The target was a DUF493 domain-containing protein from the Bacteroidota/Chlorobiota group.

Target sequence: MKLKGKIKSNGIGKQAKDFNKEQVNYPITFNFKAMMDAHIDDDENKQSLAEAFNKFDIKHSYTDKKISSKGTYVSFTYKITIVSKQIMNEFYAHLKTVNGLKFAL

Starting nanobody, numbered sequentially along the chain: QVQLQESGGGLVQAGGSLKLSCTASGLTSIGYEVGWFRQIARKKREFVASIVGPFGWTNYLDSVKGRFIISRDDAKNTLYLQMNSLKPEDTAVYYCAALADLSEDFDAGNVDYWGQGTQVTVSS

A model of the two together, with the target as the first chain:
């Protein structure tokens, strides 16, 4: 159960609010996370993500991975820079076509 | 204090529709994976549908795909489940759920916050 006065949270809510604001300042650098099918080899999953980044000329740096407790999914974290709202929208729409990608943040 | 409050349950004939709502307070739902589980009599809670991230990624239990539609109204901090073509086997208590750790599977054992549940009864 939860400690008194403390709420389990992550930074995604704040990041999501920033993306939705009309006044987002581009270029924006943030921690991108992709939840990928762990059945697919890590190198293959990372290659799929790299191809997506490169398609939009997105500057990226791999930082970390984390495997889900059941081993079904693996999250890959990159520090990425997106230079415009148009690229943000097109990139995330493209991500829905990436093989093995469950979702991206 | 975090609360998830479901509404919209009830009795419906097979083939009918219901729309469930879940209003969150004490958390901003867009920052969580949020969704619905259901509990059919003495069985474990079963995943039904989820939505995650600012770009609205959804996932569904195979048996409800094409019949149920999850959605989220971020301004109202409210989650919806449109349930169409209902079958007697959809009869269950439906629970709203939220998970903060987005690196984990959206499983009942990982869920951080639960609603109190709303009964859906589908008669033949």
């Amino acid at each position: 159960m939860k400690l008194k006065g403390k709420i389990k949270s992550n930074g995604i809510g704040k990041q999501a609010k920033d993306f939705n604001k009309e006044q987002v300042n581009y270029p924006i650098t943030f921690n991108f996370k992709a939840m990928m099918d762990a059945h697919i080899d890590d190198d293959e999953n990372k290659q799929s993500l790299a191809e997506a980044f490169n398609k939009f000329d997105i500057k990226h740096s791999y930082t970390d991975k984390k495997i889900s407790s059941k081993g079904t999914y693996v999250s890959f974290t990159y520090k990425i820079t997106i230079v415009s709202k148009q690229i943000m929208n097109e990139f995330y729409a493209h991500l829905k076509t990436v093989n093995g990608l469950k979702f991206a943040l | 204090q975090v609360q998830l409050q479901e509404s919209g349950g009830g009795l419906v004939q097979a083939g009918g529709s219901l729309k469930l709502s879940c209003t969150a307070s004490g958390l901003t739902s867009i920052g969580y994976e949020v969704g619905w589980f259901r509990q059919i009599a003495r069985k474990k809670r079963e995943f039904v549908a989820s939505i995650v991230g600012p770009f609205g990624w959804t996932n569904y239990l195979d048996s409800v795909k094409g019949r149920f539609i999850i959605s989220r109204d971020d301004a109202k901090n409210t989650l919806y489940l449109q349930m169409n073509s209902l079958k007697p086997e959809d009869t269950a208590v439906y629970y709203c759920a939220a998970l903060a750790d987005l690196s984990e599977d959206f499983d009942a054992g990982n869920v951080d916050y639960w609603g109190q549940g709303t009964q859906v009864t589908v008669s033949s």

All structures and outcomes here were computed from predicted interfaces rather than measured.

Trial 1 introduced W57F and S103F, which raised predicted affinity above that of the starting design. In CDR2, Trp57 had lain against target Leu95, Lys96 and Leu101 to Phe103, hydrogen bonding to the Ala104 backbone. Phe57 gave up that bond and Lys102 but reached Tyr92. In CDR3, Ser103 had hydrogen bonded to target Lys66, whereas Phe103 rested on target Lys33, Met35, Ser75 and Phe103. Added nonpolar contact may have outweighed the polar losses, which included the salt bridge from binder Asp101 to target Lys66. This variant became the template, the best design so far and the baseline for further substitutions.

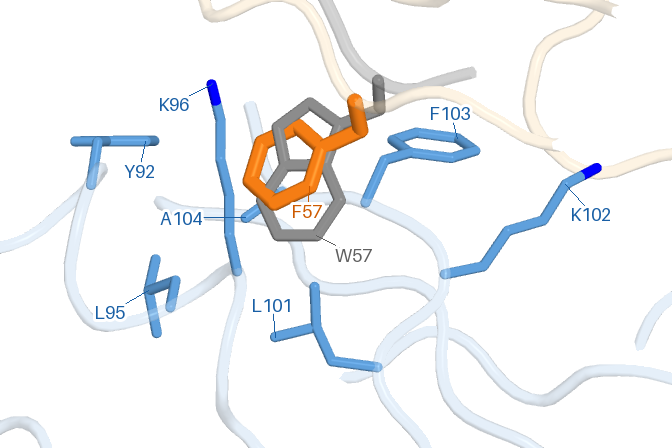
W57F beside target Tyr92, Leu95, Lys96 and Leu101 to Ala104, with the old side chain gray, the new one orange and target residues blue. Here and below, any dashes link polar atoms that lie close in one sampled model; the discussion ignores those that don't recur across predictions.

Trial 2 paired L99K with F106Y in CDR3. By the model's reckoning, the variant bound about as well as the template, which was retained. Leu99 had grazed target Lys2, and Lys99 found no lasting partner. Position 106 only brushed target Lys102, with or without the hydroxyl. Both positions seemed peripheral.

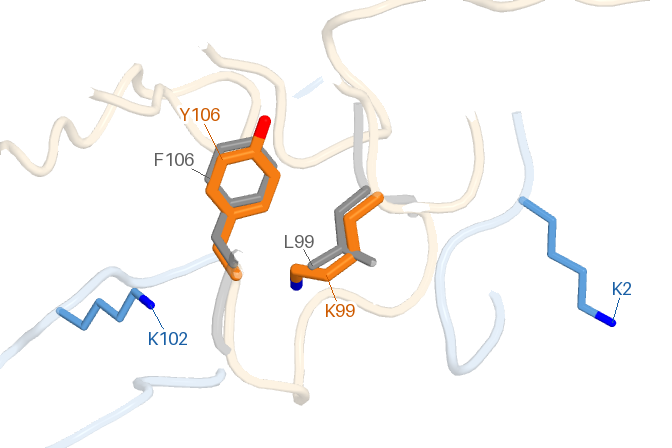
F106Y and L99K with target Lys2 and Lys102.

Trial 3 combined F55G and F57Y. Put simply, the binder was predicted to stick far less tightly, and the pair was dropped. The variant could not be placed reliably, so its contacts were unknown. In the template, Phe55 of CDR2 nestled against target Phe19, Met88 and Tyr92, with a backbone hydrogen bond to Lys96. Glycine removed that ring, while Tyr57 brought a hydroxyl to a largely hydrophobic patch. Either could have been costly.

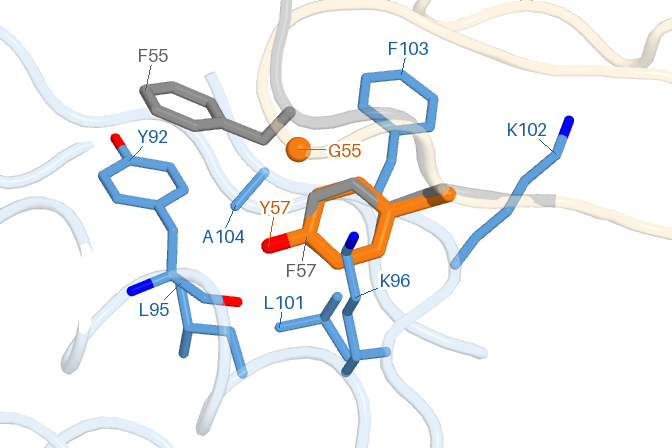
F57Y and F55G laid onto the template's pose, near target Tyr92, Leu95, Lys96 and Phe103.

Trial 4 made Y32T and P54G. According to the prediction, these left the binder far worse at holding the target, with no dependable binding geometry, and the template stood. Tyr32 in CDR1 had only skimmed target Ser9, and Pro54 in CDR2 had leaned on Ala16. Such light contacts hardly explained the loss, though exchanging rigid proline for flexible glycine may have loosened the loop carrying Phe55.

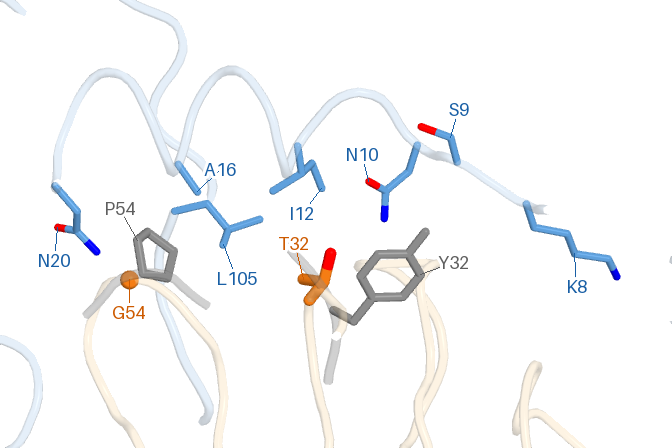
P54G and Y32T laid onto the template's pose, near target Ser9, Asn10 and Ala16.

Trial 5 tested F55A with L99I. The modelled grip was far looser than before, the placement was uncertain, and neither was kept. Alanine's methyl group could hardly span target Phe19, Met88 and Tyr92 as the ring had. Since position 99 made little contact and had tolerated lysine, F55A was the likelier cause.

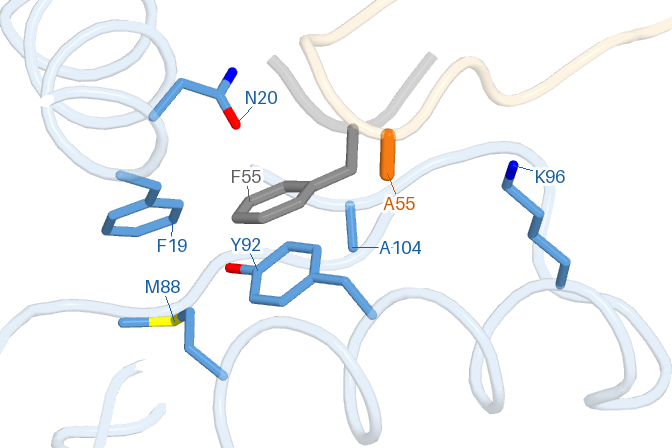
F55A with target Phe19, Met88, Tyr92 and Lys96.

Trial 6 introduced G53S and F103H. The predicted complex was far looser than with the template, which stayed in place. No trustworthy arrangement emerged. Gly53 had lain at the edge of target Leu105, and a side chain there might have strained CDR2. Histidine offered a more polar ring toward target Lys33 and Met35, but position 103 had already accommodated polar serine, so polarity alone was an unlikely explanation.

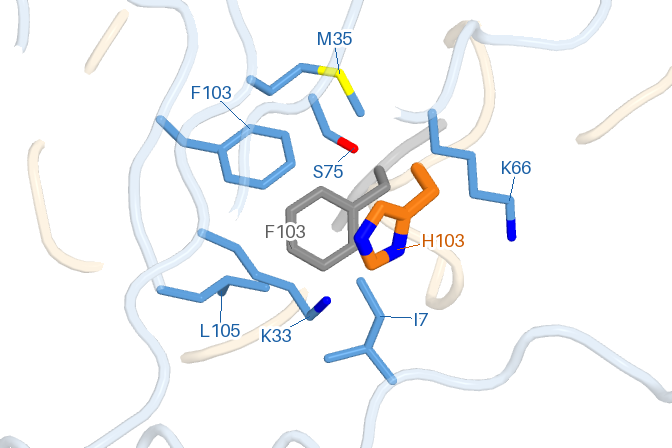
F103H with target Lys33, Met35, Lys66, Ser75 and Phe103.

Trial 7 paired G26E with P54L. Against the template, these sharply lowered predicted affinity, left the docking unresolved and were discarded. Gly26 in CDR1 had no stable target contact, while Pro54 had met target Ala16. Both a smaller and a larger replacement had now fared badly at position 54, suggesting that proline's backbone constraint mattered, although neither was tested alone.

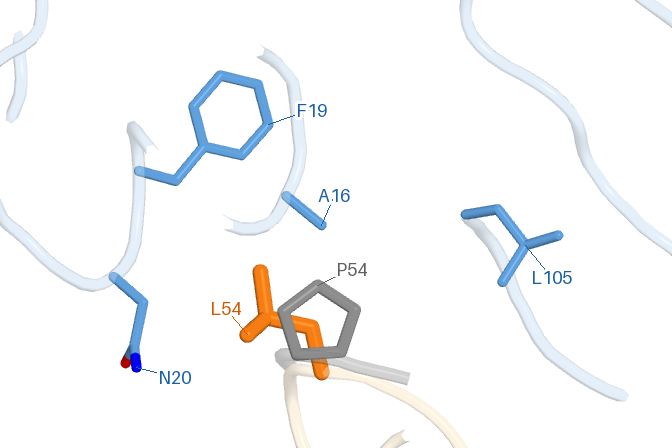
P54L with target Ala16, Phe19, Asn20 and Leu105.

Trial 8 combined F55I and L102I. The model rated this a far weaker binder, without settling on a pose, and the template was unchanged. Leu102 in CDR3 had sat against target Ile12, Phe103 and Leu105. Both substitutions preserved hydrophobicity but introduced branching next to the backbone, and F55I also removed a flat ring. Shape therefore seemed to matter at one or both sites.

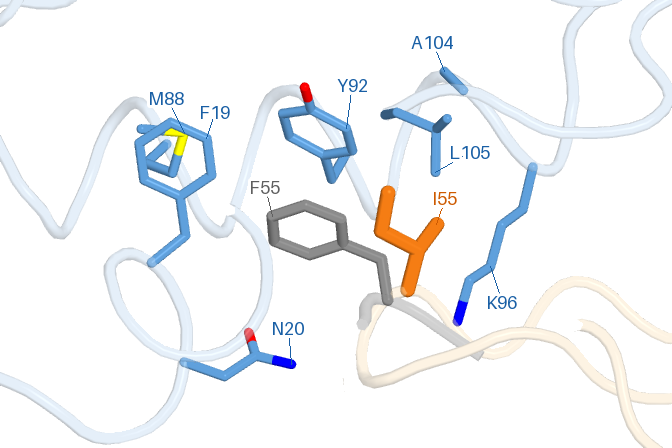
F55I laid onto the template's pose, near target Phe19, Met88 and Tyr92.

Trial 9 made E104M and D112E in CDR3. In the prediction, the binder stuck far less tightly and had no clear position on the target, so the pair was set aside. Glu104 had hydrogen bonded to Ser69 in a target loop, a role methionine would fill poorly. Asp112 had been only marginally near target Lys2 and kept its charge as glutamate, making E104M the more plausible cause.

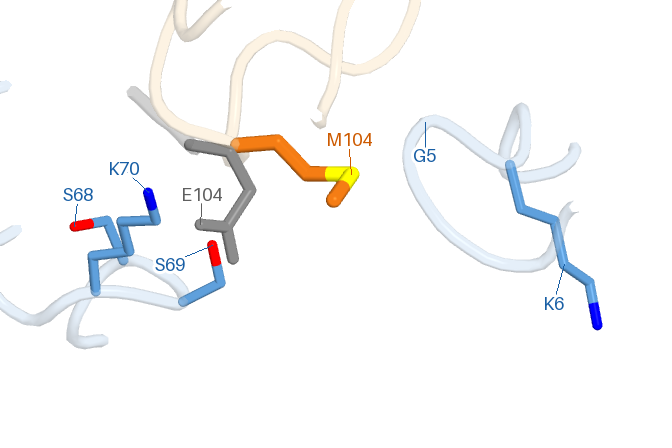
E104M with target Ser68, Ser69 and Lys70.

Trial 10 tested T28N with I30T in CDR1. The prediction made the binder no better or worse at holding the target, and the template was kept. Thr28 had grazed target Lys17, and Ile30 had rested on Ala16 and Lys17. Neither replacement held a steady contact, and binder Pro54 and Phe55 lost touch with target Ala16 and Met88, respectively. These contacts were apparently dispensable.

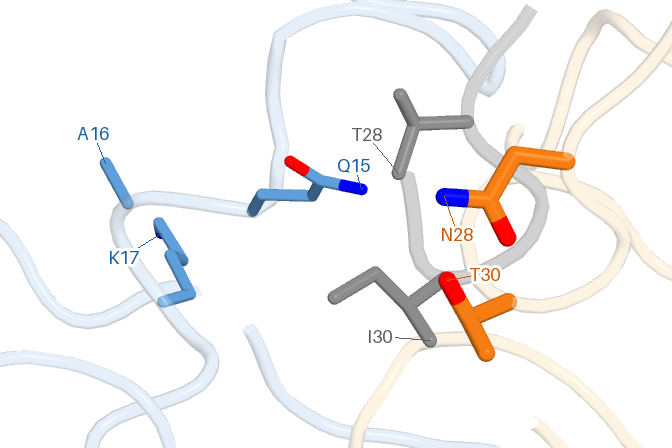
I30T and T28N with target Gln15, Ala16 and Lys17.

Trial 11 introduced G31E and F103D. The computed grip was far tighter than before, and the variant became the template. In CDR1, Gly31 had skirted target Ile12 and Gly13, and Glu31 settled against Gly13. Asp103 traded the ring's contacts with target Met35 and Phe103 for salt bridges to Lys33 and Lys66 and a hydrogen bond to Ser75. A carboxylate suits these positively charged lysines on the target's strands and probably drove the gain, though it was not isolated. Binder Asn59 also met target Lys102, while binder Leu102 left target Phe103.

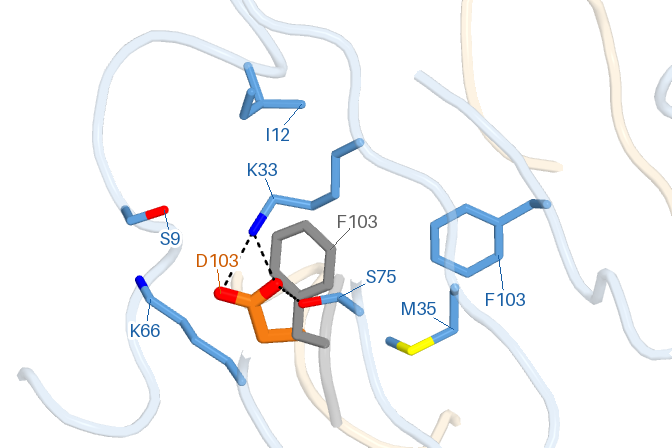
F103D with target Lys33, Met35, Lys66 and Ser75.

Trial 12 paired F57L with D103G. The complex was likely far looser than with the new template, its geometry was unreliable, and both were dropped. Glycine could not replace the salt bridges from Asp103 to target Lys33 and Lys66. Leucine lacked the broad face that Phe57 presented to target Tyr92, Leu95 and Phe103. The two effects could not be separated.

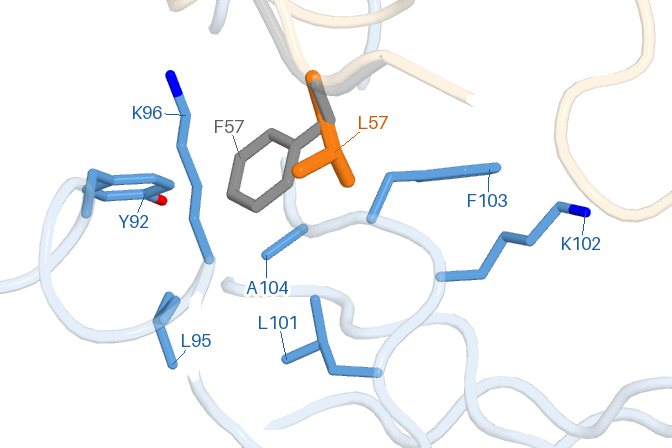
F57L laid onto the template's pose, near target Tyr92, Leu95, Lys96 and Phe103.

Trial 13 combined F57I and E104N. With the template as the baseline, predicted affinity fell steeply, no credible pose remained, and neither was adopted. Position 57 again lost its ring. Glu104 had hydrogen bonded to both the side chain and backbone of target Ser69. Asparagine can also form hydrogen bonds, but being shorter and neutral it may have been a poor substitute.

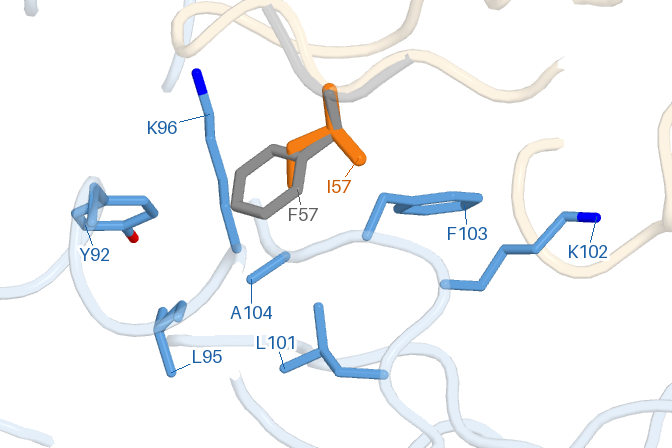
F57I laid onto the template's pose, near target Tyr92, Leu95, Leu101 and Phe103.

Trial 14 made E33V and G109M. By the model's reckoning, this was a weaker binder, and the template remained. Glu33 in CDR1 had brushed target Phe103, whereas the shorter Val33 made no lasting contact. Position 109 in CDR3 had no steady partner before or after, and binder Leu102 gained contact with target Ile12. These small shifts did not clearly explain the decline.

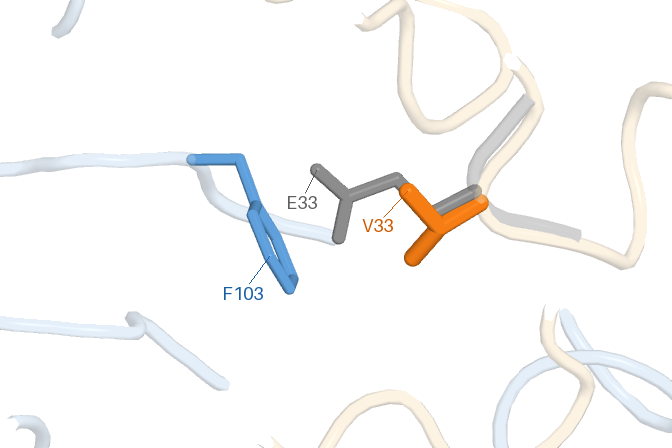
E33V with target Phe103.

Trial 15 tested G53E with F55L. The binder was expected to stick far less tightly, could not be docked with any certainty, and did not replace the template. Leucine kept position 55 hydrophobic but offered no ring to target Phe19, Met88 and Tyr92. Glu53 added bulk and charge near target Leu105. Both substitutions were plausible causes.

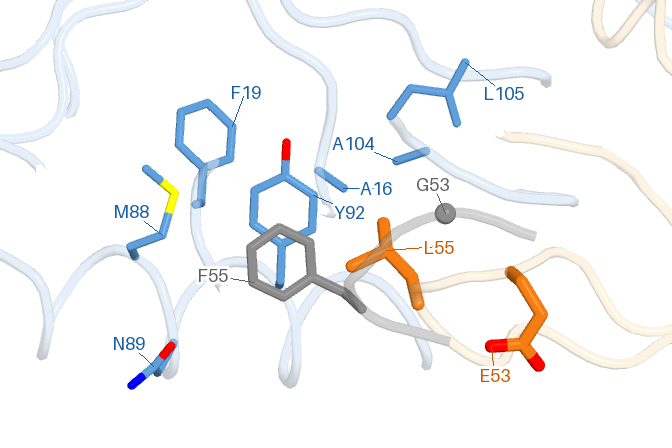
F55L and G53E with target Phe19, Met88, Tyr92 and Leu105.

Trial 16 introduced E31S and E33Q. According to the prediction, the binder was better at holding the target, and both were carried forward. Ser31 gave up the contact with target Gly13 and only grazed Lys14 and Ala16. Gln33 lay against target Phe103, which Glu33 had merely brushed. An amide may suit that aromatic neighbor better than a carboxylate, while retaining the reach that valine lacked. Binder Ile30 also met target Asp18, and binder Asp105 hydrogen bonded to the target's Lys70 backbone. Neither substitution could be credited alone, but the dispensability of Glu31 supported Asp103 as the source of the gain in trial 11.

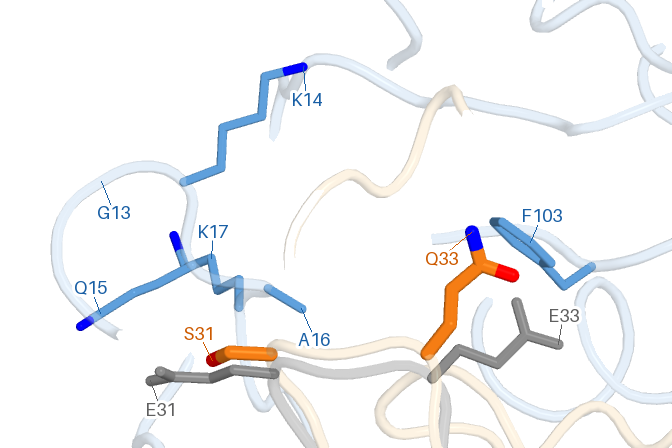
E31S and E33Q with target Gly13, Lys14, Ala16 and Phe103.

This variant was the best overall. It differed from the start by G31S, E33Q, W57F and S103D, and was predicted to bind far more strongly, through a confidently modelled interface.

Final sequence: QVQLQESGGGLVQAGGSLKLSCTASGLTSISYQVGWFRQIARKKREFVASIVGPFGFTNYLDSVKGRFIISRDDAKNTLYLQMNSLKPEDTAVYYCAALADLDEDFDAGNVDYWGQGTQVTVSS

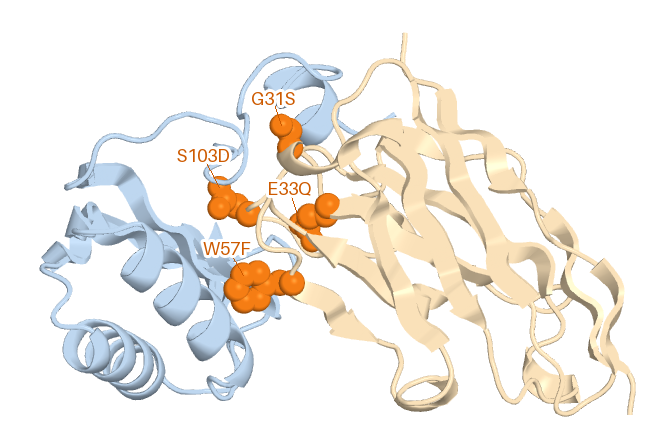
The whole final complex, with the target pale blue, the binder pale orange and side chains that differ from the start as orange spheres.

Overall, the predictions favored an aromatic CDR2 and an acidic CDR3. Binder Phe55 and Phe57 covered the hydrophobic surface formed by target Phe19, Met88, Tyr92, Leu95, Leu101 and Phe103. Binder Val52 and a long, neutral Gln33 also met target Phe103, and binder Leu102 lay against target Leu105. In CDR3, the favored arrangement put Asp103 by target Lys33, Lys66 and Ser75, Glu104 by Ser69, Asp105 by Ser68 and the Lys70 backbone, and Asp107 in a salt bridge with Lys70. Binder positions 28, 30, 31, 99 and 106 appeared more forgiving.

The predictions argued against small or aliphatic residues at binder position 55, aliphatic ones at 57, and replacing Gly53, Pro54 or Glu104. Because every substitution was tested with a partner, these cautions rested on recurring patterns rather than isolated effects.